# Nanobody mutations at the interface with adenylyl-sulfate kinase

The target is adenylyl-sulfate kinase from Cellulomonas: MHDVHSTSGSRPALVVLGGLPGSGKTTLARGVARALRAVHVRVDTVEQAVLHSSLGVPAVAEAGYAAAMGVAADNLRLGLDVVADSVNPVAASQDGWRWVGAESGARVVEILVVCTDPVAHRGRVEGREADIPGHVQPTWEGVATTELDAWASAAVLDTAGATPEESVAAALALVARER

The starting nanobody, numbered sequentially along its chain: EVQLVESGGGLVQPGGSLRLSCAASGFTPDDYLEYWVRQAPGKGLEWVATIINDGRTKYYVDSVKGRFTISRDNAKKSLYLQMNSLRAEDTAVYYCARLDLPPDLEYILVAPNKYRGQGTLVTVSS

Structure prediction before any mutation:
Amino acid sequence: MHDVHSTSGSRPALVVLGGLPGSGKTTLARGVARALRAVHVRVDTVEQAVLHSSLGVPAVAEAGYAAAMGVAADNLRLGLDVVADSVNPVAASQDGWRWVGAESGARVVEILVVCTDPVAHRGRVEGREADIPGHVQPTWEGVATTELDAWASAAVLDTAGATPEESVAAALALVARER
Amino acid sequence: EVQLVESGGGLVQPGGSLRLSCAASGFTPDDYLEYWVRQAPGKGLEWVATIINDGRTKYYVDSVKGRFTISRDNAKKSLYLQMNSLRAEDTAVYYCARLDLPPDLEYILVAPNKYRGQGTLVTVSS
Repeated sequence: MHDVHSTSGSRPALVVLGGLPGSGKTTLARGVARALRAVHVRVDTVEQAVLHSSLGVPAVAEAGYAAAMGVAADNLRLGLDVVADSVNPVAASQDGWRWVGAESGARVVEILVVCTDPVAHRGRVEGREADIPGHVQPTWEGVATTELDAWASAAVLDTAGATPEESVAAALALVARER
Repeated sequence: EVQLVESGGGLVQPGGSLRLSCAASGFTPDDYLEYWVRQAPGKGLEWVATIINDGRTKYYVDSVKGRFTISRDNAKKSLYLQMNSLRAEDTAVYYCARLDLPPDLEYILVAPNKYRGQGTLVTVSS
């Protein structure tokens, strides 16, 4: 079914997800991307590609975010929705995504994904399997001690006690309300 | 408390149509969304379609786009799913569901604000 009142030239959405490993962020990103038919840009995918390349670098610093932001911008300029999937631990990365949206003519929807049930969160972190070959998964101790910069412009979505489908429904409401 | 009651399921041949209804009762806040999920035999839940309380913004899973239409009648407090061109893989128990949203959308707690009905069985078979 077509949207009855979609505006001519409506802006693409840049859905920016953040959150600690194990929060449900990537599962949510995939579900939202499928529902919107959006391009899923996952910073981990970019970073692992660089780390496993012939460049022989020990770390990527901000390069993964910069590359992902460039890919996101290219797709937004084509009118395609983008779901940007990363931890977004510092204000600089959060600000970078807003800049991408502004420069690409996109509306920006920012969602901080949390899991406030610590048992479930630990279980997700420790039970994760690598879905990117060679990607070393974080430990629970590493995740539990990670501090994120405040992200005042993001809506918070708590996945504790929610199925992936319920979390996707909630995220879609956020995307729709920003229209 | 919101209560959700599905109806309209049944046996239908491939290519046929069914219209599912969901009656809502109880106090209803201004901000919410309604959606359909389904569970095929031996499978987990699959999200099917969502409609926002504006009655206009709708989302569908790829496998049903062009065949299913979600709609709402606010006067009757009813949610509908029109299912056309049904296929064997659409066989499932269909649940209507609702998520109450905070007015400012700053913090969404899913678990205490979610509701789901008892389900209605749709069987697509020759």

All structures and binding effects here come from computation, not measurement.

## CDR2 and the target helix

The first mutant, I52E with N53S in CDR2, likely loses on binding against the starting design. I52 rests on target A173 and A176, while N53 only grazes target R177. The mutant has no reliable pose, so its contacts are unknown. A carboxylate against helical alanines is a plausible cost, but the mutations are not separated here.

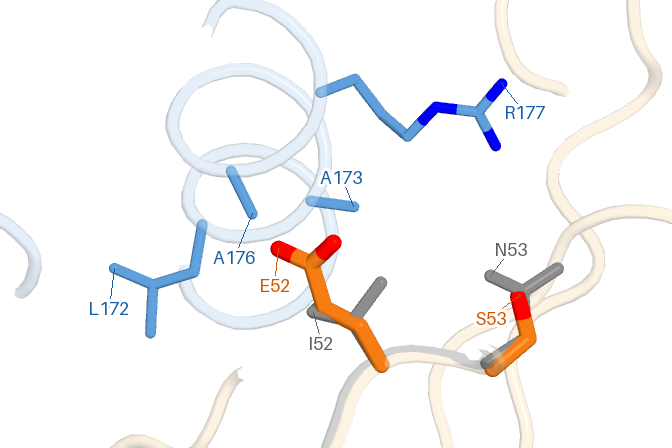
I52E and N53S laid onto the earlier pose, with old side chains gray, new ones orange and target L172, A173, A176 and R177 blue. Each close-up shows one of several predicted models, with close polar atoms joined by dashes; the text goes by what most predictions agree on, which may be fewer bonds.

## CDR3 and the flank of CDR2

Y107L with I108Y in CDR3 is predicted to make the starting design a far less potent binder. Y107 lies against target V156, and I108 hydrogen-bonds backbone to backbone with target strand residues V156 and D158 while touching L174. No dependable pose emerges for the mutant; tyrosine may be too bulky at 108.

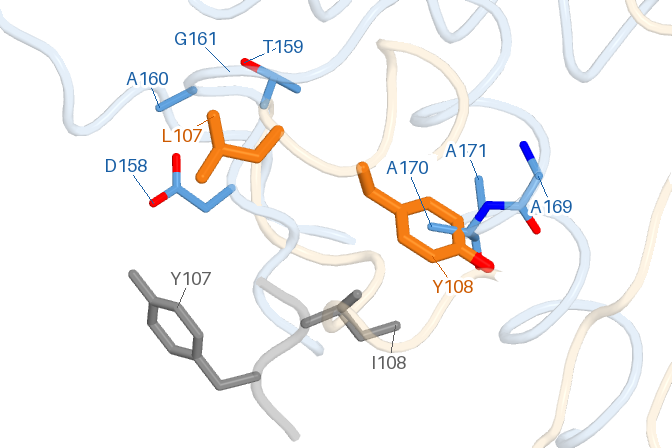
Y107L and I108Y laid onto the earlier pose, near target D158, G161 and A170.

If K114T is applied in CDR3, predicted binding goes up. Lysine's salt bridge to target E166 and hydrogen bond to the target G161 backbone disappear, though threonine still touches E166. Meanwhile, binder Y107 and V110 gain hydrogen bonds to target D158, and V110 meets target L157. The shorter side chain may let the loop settle along the strand. This becomes the best design so far.

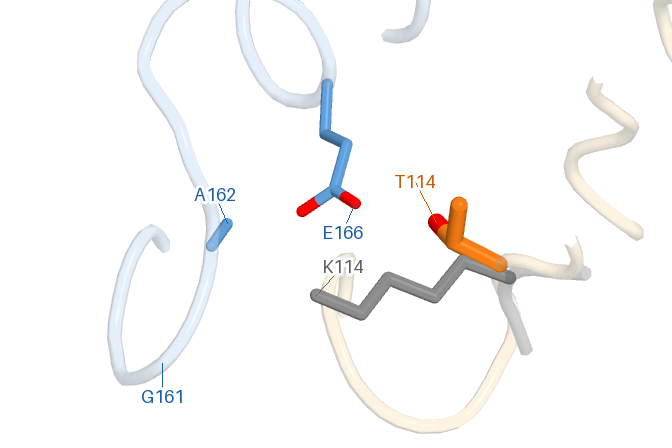
K114T beside target G161, A162 and E166.

Once K58T is introduced in CDR2, the modelled interaction stays about the same. Lysine only brushes target V4 and threonine has no lasting contact, so little seems at stake. K58 stays.

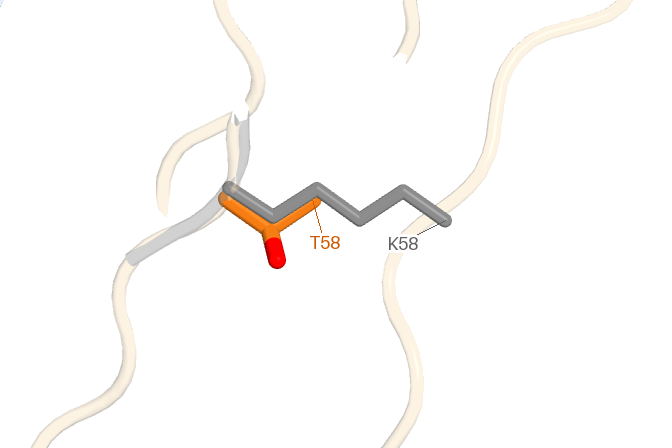
K58T, with no target residue close enough to draw.

If L109S is made in CDR3, binding is likely to be better. Leucine sits against target D158, whereas serine hardly reaches it, and binder Y107 loses its hydrogen bond to that aspartate. These contacts don't explain the gain, though a small polar residue may suit an acidic neighbor. L109S is carried forward with K114T.

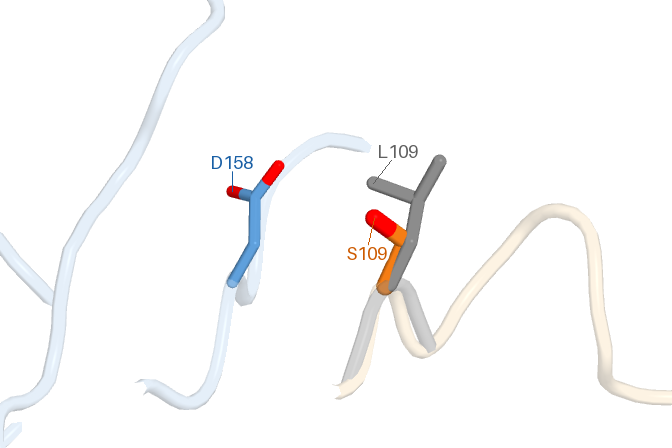
L109S next to target D158.

## The helix face and its arginine end

Introduced together, L33V in CDR1 and I52M in CDR2 give an improved predicted affinity. Valine draws back from target A169 and A173, which leucine covers. Methionine keeps isoleucine's contact with target A176 and adds L172, which binder W47 lets go. The hydrophobic surface may fit better this way, but neither mutation can be credited alone. Both join the best design so far.

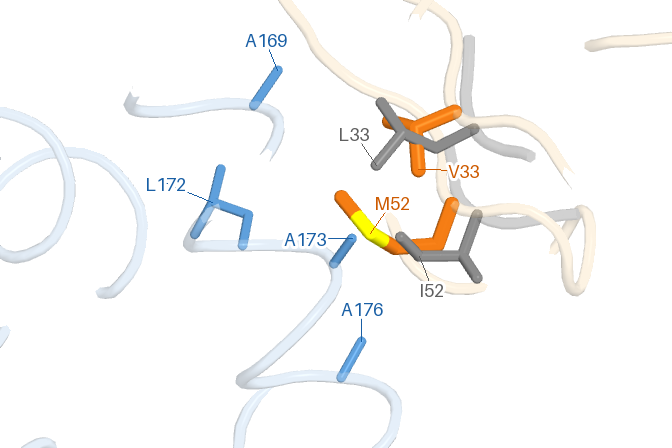
L33V and I52M with target A169, L172, A173 and A176.

Against that design, Y59I in CDR2 with L105D in CDR3 likely loses heavily on binding. Y59 spans target A35, L36 and L172, while isoleucine only skims the leucines. D105 keeps leucine's contact with target R177 and forms salt bridges to R177 and R179. Those evidently don't rescue the pair, perhaps because losing the aromatic ring or desolvating the aspartate costs more.

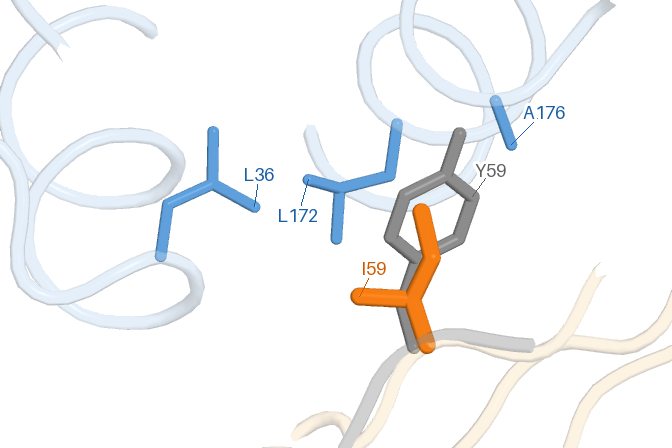
Y59I near target L36, L172 and A176, with the old binder laid onto the new pose.

L105K alone is expected to bind less potently than the best design so far. Leucine's packing against target R177 gives way to a backbone hydrogen bond with it. A positive charge beside arginine is probably unwelcome, and L105 stays.

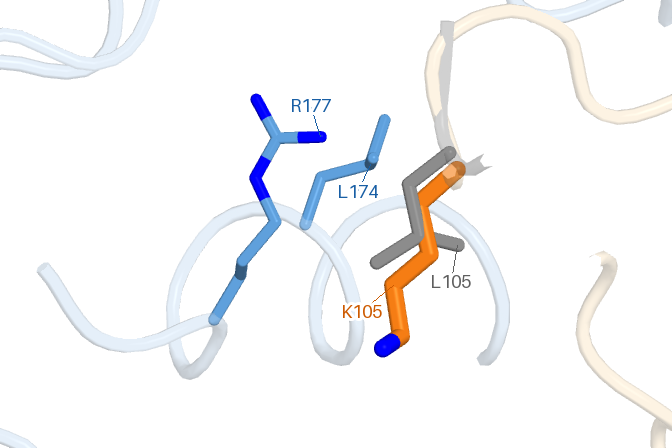
L105K beside target L174 and R177.

If N53S and L105P are applied, computed binding stays roughly flat. Serine drops asparagine's faint touch on target R177, while proline leans on that arginine as leucine does. Nonpolar contact may be enough at 105. Neither mutation is kept.

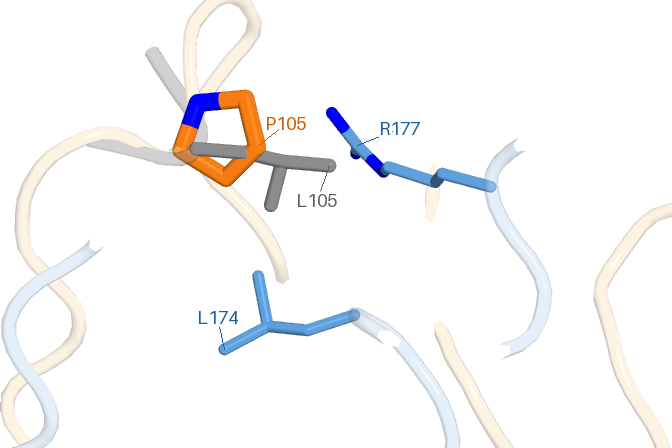
L105P beside target L174 and R177.

## The strand edge and neighboring helices

Once I108F and S109N are introduced, the predicted interaction weakens sharply. F108 retains isoleucine's backbone bonds to target V156 and D158 and its contacts with A170 and L174. N109, like serine, only grazes target D158. Binder M52 shifts from target A176 to A173, and binder L99 and V110 gain helix contacts. Nothing here clearly explains the loss, though the ring may crowd the space between strand and helix.

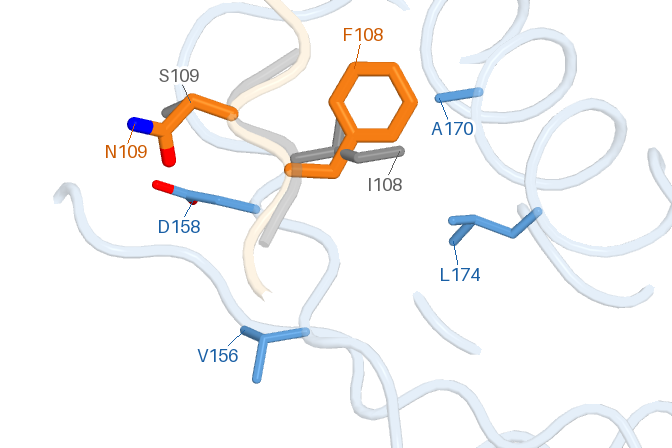
I108F and S109N with target V156, D158, A170 and L174.

If K58H and Y59V are made, binding is likely to be poorer than for the best design so far. Histidine meets target M1 instead of brushing D3 and V4. Valine keeps target A35 and adds V4, but gives up tyrosine's hold on L36 and L172. Binder V33, L45 and W47 gain contacts without making up the difference. Since position 58 tolerates threonine, the missing ring is the likelier cause.

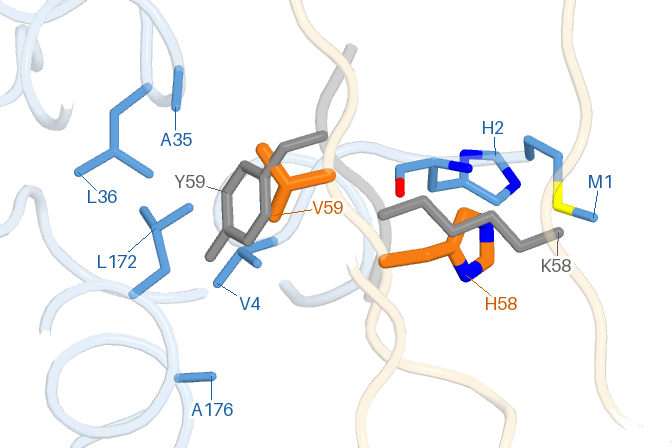
K58H and Y59V near target M1, V4, A35, L36 and L172.

Introduced into the best design so far, L105P with Y107I gives a badly compromised predicted affinity. Proline preserves the contact with target R177, but isoleucine reaches only target V156, where tyrosine also covers D158. L105P is tolerated alongside N53S, so suspicion falls on Y107I.

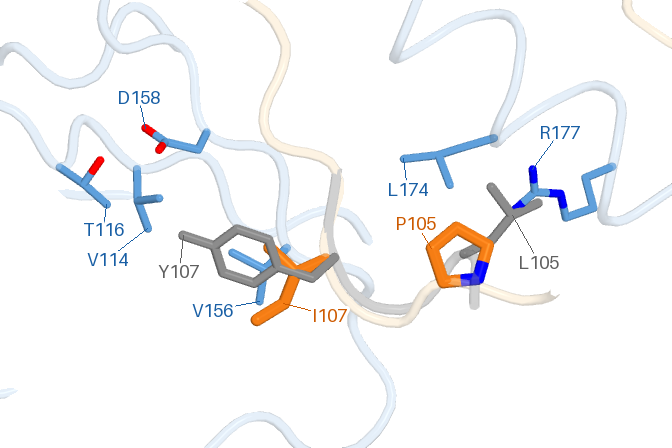
L105P and Y107I with target V156, D158, L174 and R177.

Against the best design so far, L99I with Y107H, both in CDR3, likely loses on binding by a wide margin. I99 keeps target A170 and adds A169, and binder V33 and M52 pick up target A173. Histidine holds target V156 but loses D158. That repeated loss suggests tyrosine's reach matters, although L99I may contribute.

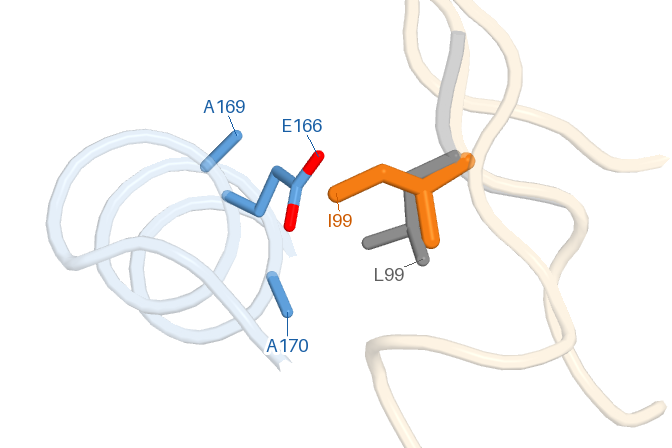
L99I beside target E166, A169 and A170.

## Around the helix: CDR1, CDR2 and CDR3

K58T, tried again on the current background, is predicted to leave the binder about equally potent. Lysine's glancing contacts with target D3 and V4 vanish, and threonine makes no stable replacement. Again, K58 is retained.

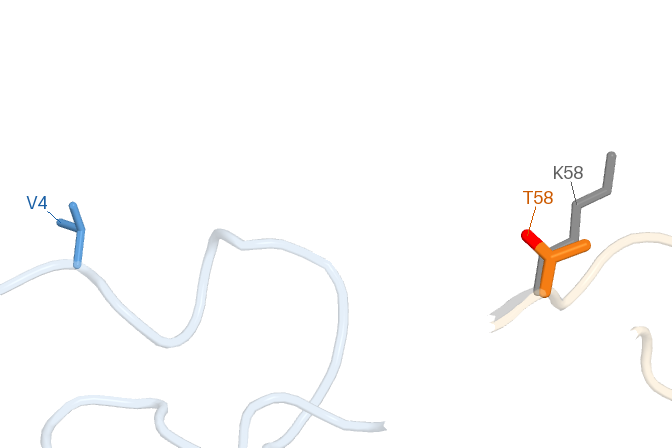
K58T near target V4.

If Y35E in CDR1 and I108M in CDR3 are applied, predicted binding drops steeply. In the best design so far, Y35 touches target E166 and A169, and I108 pairs with the target strand while contacting A170 and L174. The mutant cannot be placed reliably. Glutamate may repel target E166, and flexible methionine may fill isoleucine's space poorly.

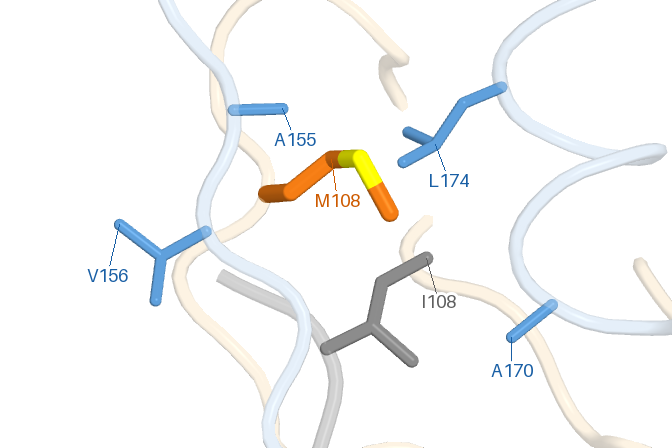
I108M laid onto the earlier pose, with target A155, V156, A170 and L174.

Once M52V and L99F are introduced, the modelled interaction strengthens. Phenylalanine extends leucine's contact with target A170 to A173. Valine keeps target A176 and leaves L172 to binder T50. Binder V33 settles onto target A169 and A173, while binder Y35 and L101 release target E166 and A173, respectively. Small alanines plausibly leave room for a broad ring, though the gain belongs to the pair. Both are carried forward.

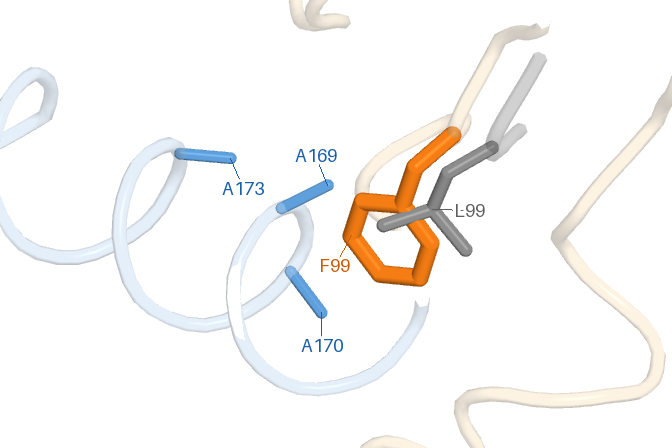
L99F with target A169, A170 and A173.

If D31E in CDR1 and E106Q in CDR3 are made, binding is likely to be comparable. E31 keeps aspartate's salt bridge to target R177 and adds packing there. Q106 loses glutamate's backbone hydrogen bond to target V156, while binder L105 gains target L174. The changes may offset each other, and neither mutation is kept.

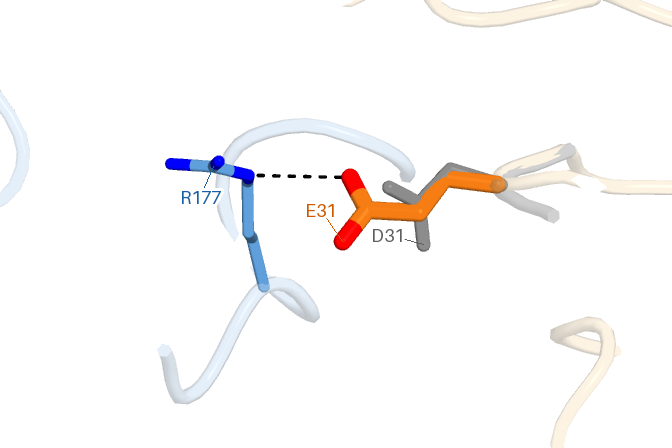
D31E beside target R177.

## The whole interface

The best design overall carries L33V, I52V, L99F, L109S and K114T, and is predicted to bind far better than the start, with a confidently modelled interface.

Its sequence: EVQLVESGGGLVQPGGSLRLSCAASGFTPDDYVEYWVRQAPGKGLEWVATIVNDGRTKYYVDSVKGRFTISRDNAKKSLYLQMNSLRAEDTAVYYCARFDLPPDLEYISVAPNTYRGQGTLVTVSS

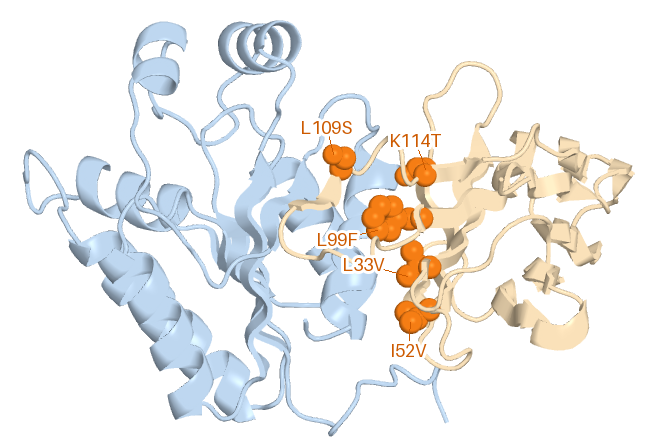
The final complex, with the target pale blue, the binder pale orange and side chains that differ from the start as orange spheres.

The predictions favor a CDR3 that pairs its backbone with target V156 and D158 through binder positions 106, 108 and 110. They prefer tyrosine at 107 and isoleucine at 108: every mutant replacing either fares far worse, though each carries a second mutation. Small polar residues do well nearby, with serine beating leucine at 109 and threonine beating lysine at 114.

Over the target's alanine-rich helix, they favor hydrophobic cover, with valines at binder 33 and 52 combined with phenylalanine at 99. Binder Y59 bridges target L36 and L172, while an acid at 31 and a nonpolar residue at 105 suit target R177. Position 58 appears to contribute little.

The predictions argue against lysine at binder 105 and, on evidence from paired mutations, against acids at 35, 52 or 105, smaller aliphatic residues at 59, and aromatic rings at 108. On this surface, close fit appears to count for more than extra salt bridges.